Reshaping a minibinder against a DUF1508 domain-containing protein

The starting design is a helical minibinder of 74 residues, modelled against the strands of a DUF1508 domain-containing protein from Roseobacteraceae. However believable they seem, all structures and binding effects here are computed rather than measured.

Target sequence: MDGAAKVVDSSLSQAVYVDGFVFDVFIYRLDGDATWTLEVVDEVGGAHIWTTDFASDLDALAAAQTAIRKVGPVAFMSDDGEPTAS

Starting design: SLSEEEIRRISEKLVEKLAKNYPKYPSSTIERIVDAFIRGDEEELAKILSPRDKAKITLFLKRMFAYEKKRIQQ

Predicted structure:
């Protein structure tokens, strides 16, 4: 395990509520990485992983909130909501 | 503890979710990854996956397993 990649979770990882729907936002990086990975699990268990990384965990959180609110929570959960960089 | 049938149901869901979120892997590779994950076979995972993908995919599968386990218990 020495030298293996370690996951560093952001303290900004949190449940985000939009229109009464809950979205679990996971923000993490591998130890030694400069950028953050964003993954969201919607309330019906749909997973949404961004293909791009974020310079800061604040940017990752904002991207999740923007995506859910811009698309709308119901549409976001429709499973065609492959996240894109913004 | 989970029954064999419950583990099989969870495995099927993990295959669906992994395939959707990691489309670069062929379906047979997706199944192999999930099977190795369920068995805790770290050596097999390391044969299939880069160190970076192994770290990310292992974390992803742990989260999805926990979600599906909770759903089954409801």
């Amino acid at each position: 395990m020495d030298g293996a990649a370690k996951v560093v979770d952001s303290s900004l990882s949190q449940a985000v509520y939009v229109d009464g729907f809950v979205f679990d936002v996971f923000i993490y990086r591998l130890d030694g990485d400069a950028t953050w990975t964003l993954e969201v699990v919607d309330e019906v268990g749909g997973a949404h992983i961004w293909t791009t990384d974020f310079a800061s965990d604040l940017d990752a959180l904002a991207a999740a909130q923007t995506a859910i609110r811009k698309v709308g929570p119901v549409a976001f959960m429709s499973d065609d909501g492959e996240p894109t960089a913004s | 503890s989970l029954s064999e049938e419950e583990i099989r149901r969870i495995s099927e869901k993990l295959v669906e979710k992994l395939a959707k979120n990691y489309p670069k892997y062929p379906s047979s590779t997706i199944e192999r990854i999930v099977d190795a994950f369920i068995r805790g076979d770290e050596e097999e995972l390391a044969k299939i996956l880069s160190p970076r993908d192994k770290a990310k995919i292992t974390l992803f599968l742990k989260r999805m397993f926990a979600y599906e386990k909770k759903r089954i218990q409801q």

The binder's fourth helix supplies most of the interface. Its Lys56, Leu59, Phe60 and Met64 rest on nonpolar and aromatic side chains in the target's strands, while Arg52 and Arg63 pair with acidic ones and Tyr67 reaches a loop. Lys17 and Asn21 in the binder's first helix, with Tyr22 just beyond, line the target's Gly45 to Ile49. Each step changes the running best, initially this design. Residues belong to the binder unless assigned to the target.

Q: Lys17 hydrogen-bonds to the backbone of target Gly45, and Phe60 rests on target Ala47 and Ile49. What happens with Lys17→Tyr and Phe60→Met?

A: The variant is predicted to bind far more weakly, and it has no reliable placement on the target. Losing either the lysine's hydrogen bond or the ring's packing could be responsible.

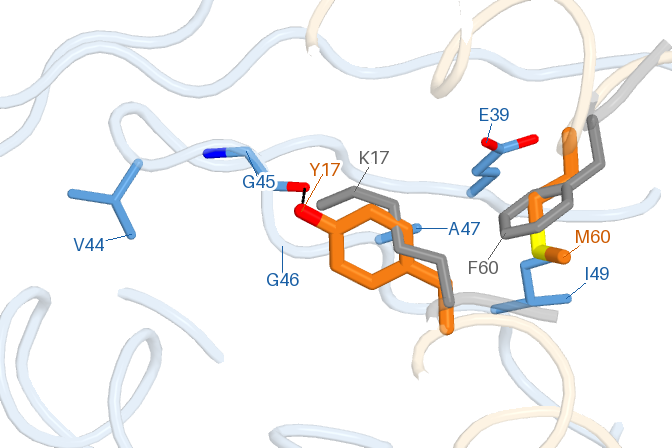
Lys17→Tyr and Phe60→Met near target Gly45, Ala47 and Ile49, with old side chains gray, new ones orange and target residues blue. The close-ups each come from a single predicted structure, whose polar contacts are dashed; some don't hold up in repeat predictions, and the text doesn't count them.

Q: Tyr67 lies against target Val44 and Gly45 and hydrogen-bonds to their backbone. How does Tyr67→Ile fare?

A: The change is predicted to be harmless, but brings no clear gain and is not kept. Isoleucine still meets target Gly45, while Asn21 leaves target Ala47. Arg71 gains a hydrogen bond to the backbone of target Val44, which may compensate for the missing tyrosine.

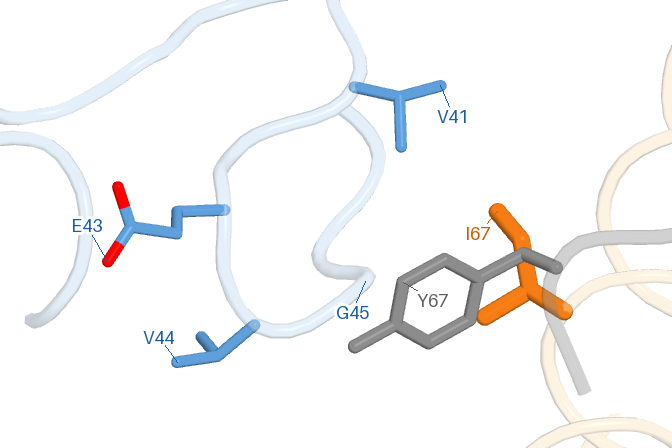
Tyr67→Ile beside target Val41, Glu43, Val44 and Gly45.

Q: What if Phe60→Arg places a positive charge where the ring covers target Ala47 and Ile49?

A: The predicted effect is strongly negative, and no dependable complex emerges. Although the target is acidic, this spot probably suits a flat, nonpolar ring better than a long, charged chain.

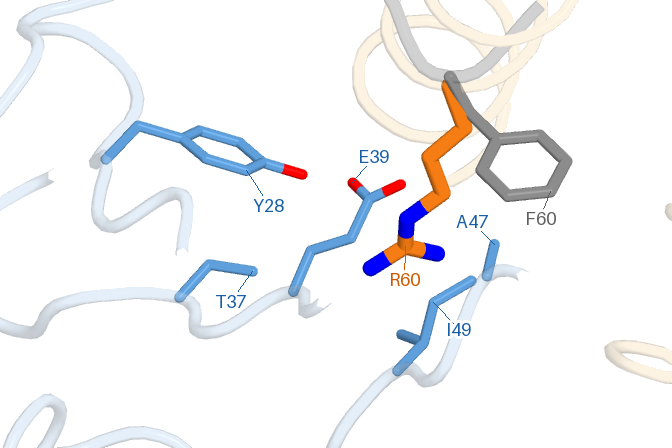
Phe60→Arg among target Tyr28, Glu39, Ala47 and Ile49.

Q: Lys54 and Ala66, in the fourth helix, make no lasting contact with the target. What comes of Lys54→Ile with Ala66→Pro?

A: The pair is predicted to impair binding. Ile54 only grazes target Met1, Pro66 stays out of contact, and Asn21 loses target Ala47. Proline lacks the backbone hydrogen that helical bonding requires, so it may distort the main binding helix.

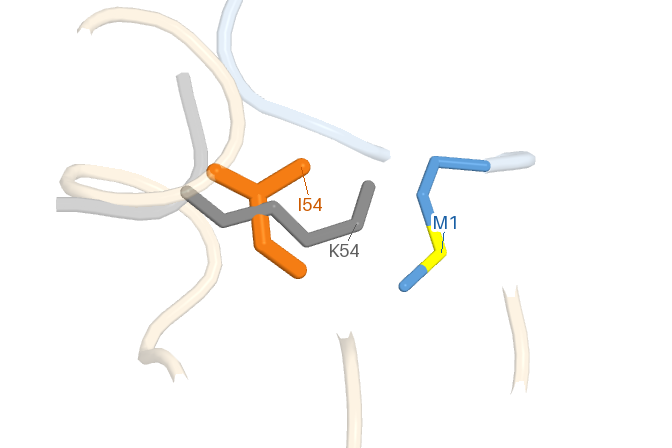
Lys54→Ile with target Met1.

Q: Ala46, in the third helix, has no regular target partner, Leu59 touches target Val7 and Tyr28, and Met64 touches target Val41 and Ala47. What do Ala46→Lys, Leu59→Val and Met64→Asn do together?

A: They are predicted to strengthen binding, and all three enter the running best. Lys46 stays off the interface, Val59 keeps only target Val7, and Asn64 hydrogen-bonds to target Glu39. Tyr67 trades target Val44 for packing and a hydrogen bond with target Asp24, and Asn21 stops packing against target Ala47. The new polar pairings plausibly outweigh the lost contacts, though no single change can be credited.

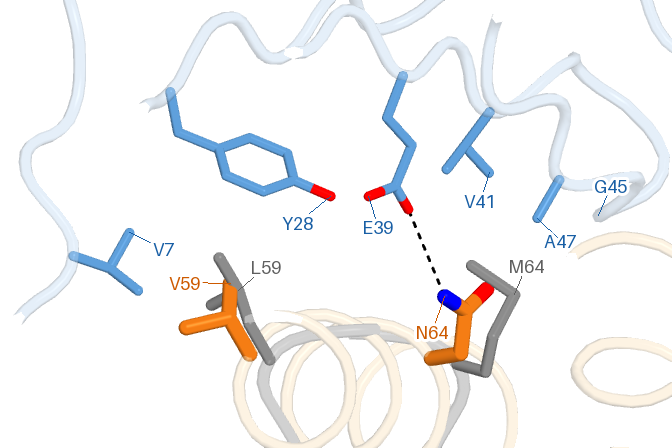
Met64→Asn and Leu59→Val near target Val7, Tyr28, Glu39 and Val41.

Q: Neither Ser28 in the second helix nor Glu68 in the fourth touches the target consistently. What follows from Ser28→Glu and Glu68→Asp?

A: This design is predicted to bind more tightly, so both changes carry forward. Neither new residue finds a stable partner, and the contacts leave the gain unexplained.

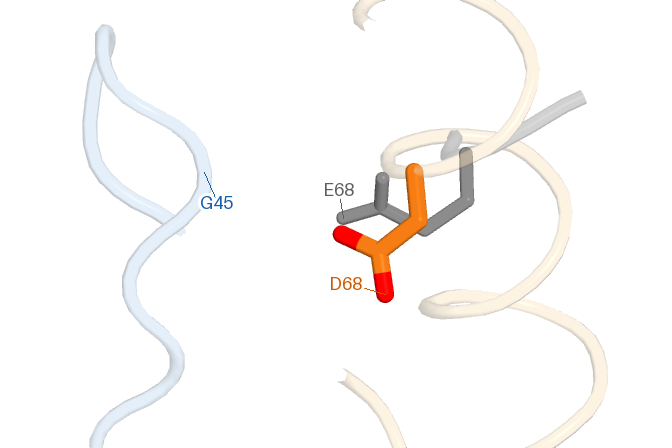
Glu68→Asp with target Gly45.

Q: Arg71, late in the fourth helix, now leans on target Val44 and hydrogen-bonds to its backbone. What does Arg71→Leu do?

A: It is predicted to improve binding and joins the running best. Leucine only brushes target Glu43, Val44 and Gly45, so added contact is not the explanation. Perhaps holding a flexible arginine against this loop costs more than its hydrogen bond returns.

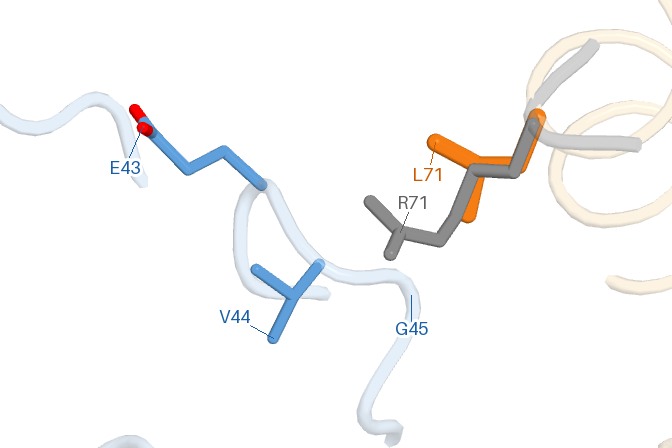
Arg71→Leu beside target Glu43, Val44 and Gly45.

Q: In the running best, the loop residue Tyr22 touches target Ile49, and Phe60 covers target Glu39, Ala47 and Ile49. Arg63 lies along target Phe26 and Glu39, forming a salt bridge with the latter. What about Tyr22→Phe, Phe60→Ala and Arg63→His?

A: Binding is predicted to weaken greatly. Phe22 keeps target Ile49, and His63 meets target Phe26 and Tyr28 and hydrogen-bonds to target Glu39. Ala60, however, hardly reaches the surface, and contacts shift at Arg52, Ala55 and Lys56. The gap left by the ring and the lost salt bridge are both likely costs.

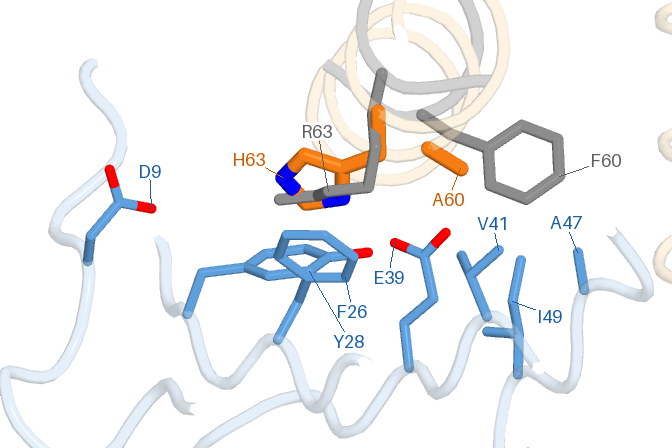
Arg63→His and Phe60→Ala among target Phe26, Tyr28, Glu39 and Ile49.

Q: Asn21 now hydrogen-bonds to the backbone of target Ala47 and Ile49, while Lys56 rests on target Leu30 and hydrogen-bonds to target Thr37. How do Asn21→His and Lys56→Glu fare?

A: They are predicted to be very harmful, leaving the binder's position uncertain. Histidine may not reproduce the amide's fit to the strand, and glutamate may be repelled by the acidic target.

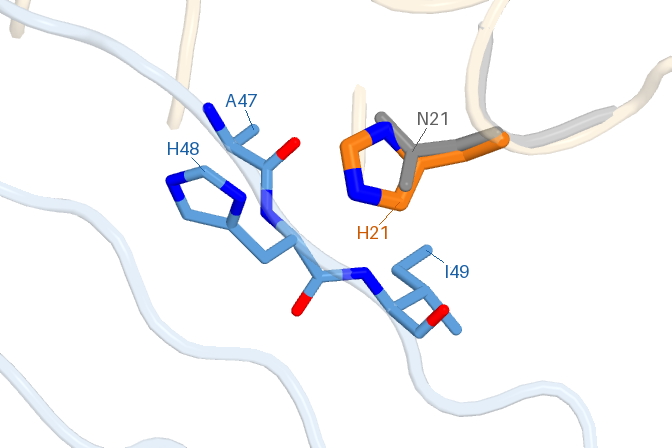
Asn21→His, overlaid on the earlier design's pose, with target Ala47, His48 and Ile49.

Q: Lys20, in the first helix, hydrogen-bonds to target His48 and forms a salt bridge with target Asp79. What if Lys20→Tyr accompanies Lys56→Ile, at the contact with target Leu30 and Thr37?

A: The predicted effect is negative. Tyr20 merely skims target Ala47 and His48, and Ile56 retains target Leu30 without the hydrogen bond. Leu71 gains contact with target Val44, apparently too little to replace the polar bonds of the two lysines.

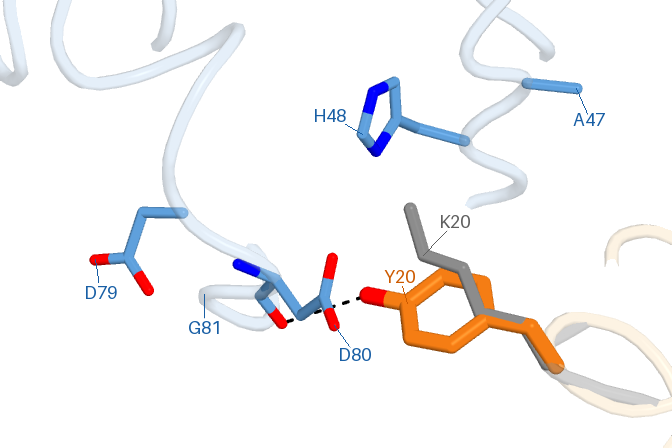
Lys20→Tyr near target Ala47, His48 and Asp79.

Q: Tyr22 and Phe60 share target Ile49, and Phe60 also meets target Glu39 and Ala47. What results from Tyr22→Leu with Phe60→Tyr?

A: Much weaker binding is predicted, with no trustworthy arrangement of the two chains. The added hydroxyl may crowd position 60, or leucine may support the loop less well.

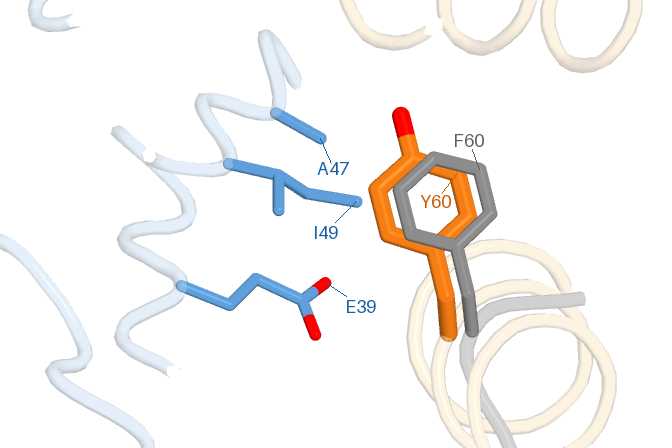
Phe60→Tyr beside target Glu39, Ala47 and Ile49.

Q: Lys20 and Arg63 pair with target Asp79 and Glu39, respectively, and Phe60 sits over target Ala47 and Ile49. What is the effect of Lys20→Asn, Phe60→Asn and Arg63→Asn?

A: The set is predicted to impair binding severely, and the binder cannot be placed with confidence. Short, neutral amides probably cannot substitute for two salt bridges and an aromatic contact.

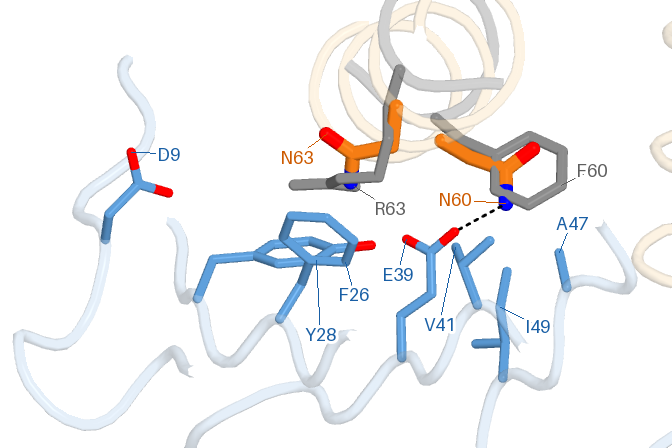
Phe60→Asn and Arg63→Asn among target Phe26, Glu39, Ala47 and Ile49.

Q: Arg52 touches target Leu30 and forms a salt bridge with target Asp33, much as Arg63 does with target Phe26 and Glu39. What happens with Arg52→Tyr and Arg63→Tyr?

A: A large negative effect is predicted, and no convincing complex forms. Tyrosine can pack but carries no positive charge, which suggests that at least one of these salt bridges matters.

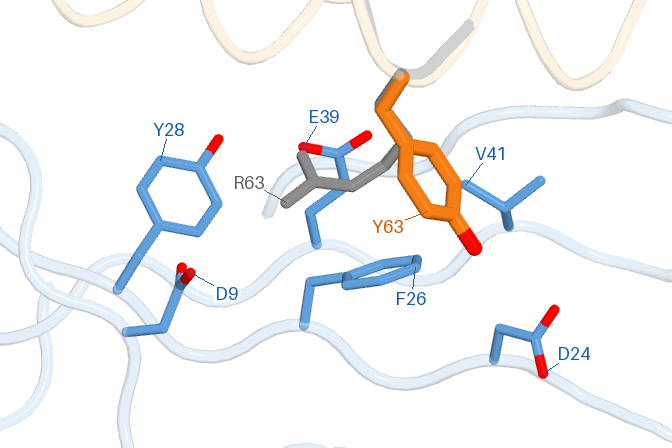
Arg63→Tyr, superimposed on the earlier design's pose, with target Asp24, Phe26 and Glu39.

Q: Arg52, Lys56 and Arg63 bond to target Asp33, Thr37 and Glu39, respectively. Where do Arg52→Thr, Lys56→Tyr and Arg63→Met lead?

A: The variant is predicted to bind much more weakly, and its contacts cannot be assigned reliably. Removing three positive charges from the binding face likely spoils its match to the acidic surface.

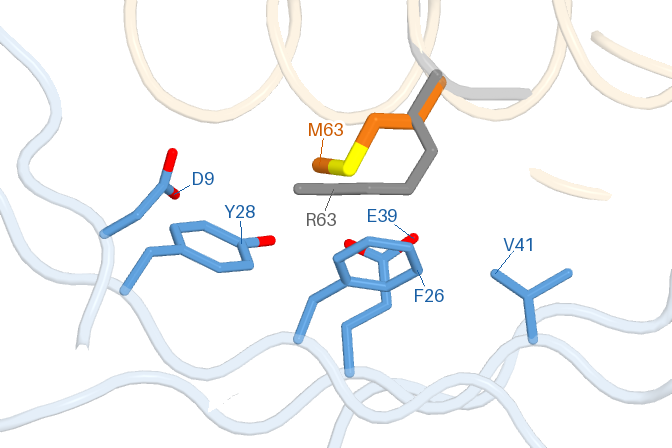
Arg63→Met, laid onto the earlier design's pose, with target Phe26, Tyr28 and Glu39.

Q: What does Phe60→Trp do alone, setting a larger ring over target Glu39, Ala47 and Ile49?

A: It is predicted to be very harmful. Tryptophan keeps target Ala47 and Ile49 and hydrogen-bonds to target Glu39, while Leu71 picks up target Val44. But Asn64 loses its hydrogen bond to that glutamate, and Arg63 no longer packs against it. The bulkier ring seems to gain its bond at its neighbors' expense.

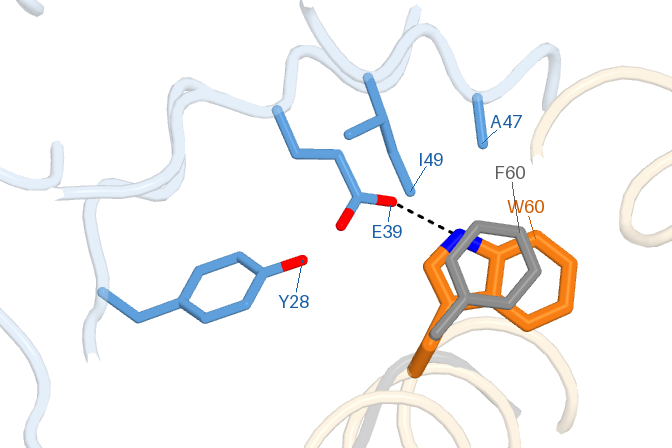
Phe60→Trp among target Tyr28, Glu39, Ala47 and Ile49.

Q: Asn21 bonds to the backbone of target Ala47 and Ile49, Lys54 has no lasting partner, and Leu71 grazes the loop around target Val44. How do Asn21→Tyr, Lys54→Phe and Leu71→Lys fare?

A: Together they are predicted to weaken binding sharply. Tyr21 spreads over target Ala47, His48 and Ile49 but keeps only the backbone bond to the alanine, and Tyr22 loses target Ile49. Phe54 stays out of contact, while Lys71 meets target Val44. Disturbed pairing along the strand is a plausible cause.

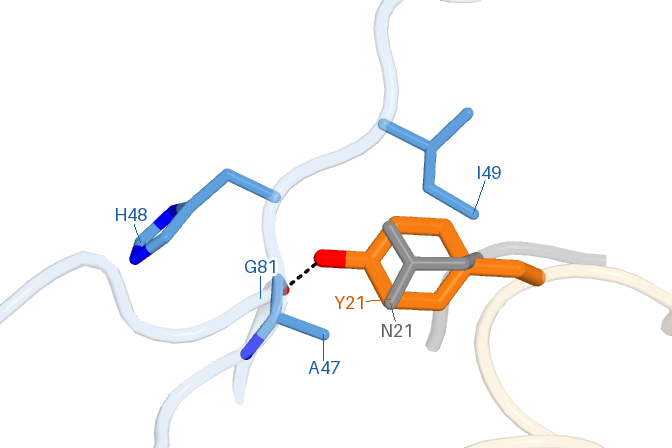
Asn21→Tyr beside target Ala47, His48 and Ile49.

The overall best design is the one completed by Arg71→Leu, which also carries Ser28→Glu, Ala46→Lys, Leu59→Val, Met64→Asn and Glu68→Asp. It is predicted to bind far more tightly than the start, with a confidently modelled interface.

Final design: SLSEEEIRRISEKLVEKLAKNYPKYPSETIERIVDAFIRGDEEELKKILSPRDKAKITVFLKRNFAYDKKLIQQ

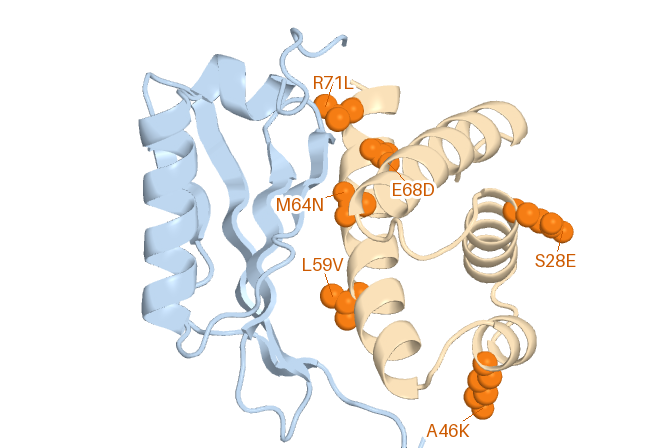
The whole final complex, with the target pale blue, the binder pale orange and side chains that differ from the start as orange spheres.

The predictions favor phenylalanine at binder position 60, over target Glu39, Ala47 and Ile49. Arginine and tryptophan each fare far worse there on their own, as does every combination that removes the phenylalanine. Around it, the favored design offers positive side chains: Lys20 for target Asp79, Arg52 for target Asp33, Lys56 for target Thr37 and Arg63 for target Glu39. Small amides serve at Asn21, facing the strand backbone, and Asn64, facing target Glu39. These polar preferences come from combined changes, so each is less certain.

At the margins, the predictions accept valine at 59 and either tyrosine or isoleucine at 67, and they prefer leucine to arginine at 71. They argue against resizing the ring at 60, stripping positive charge from the central binding face, and probably also placing a ring at 21 or proline in the fourth helix.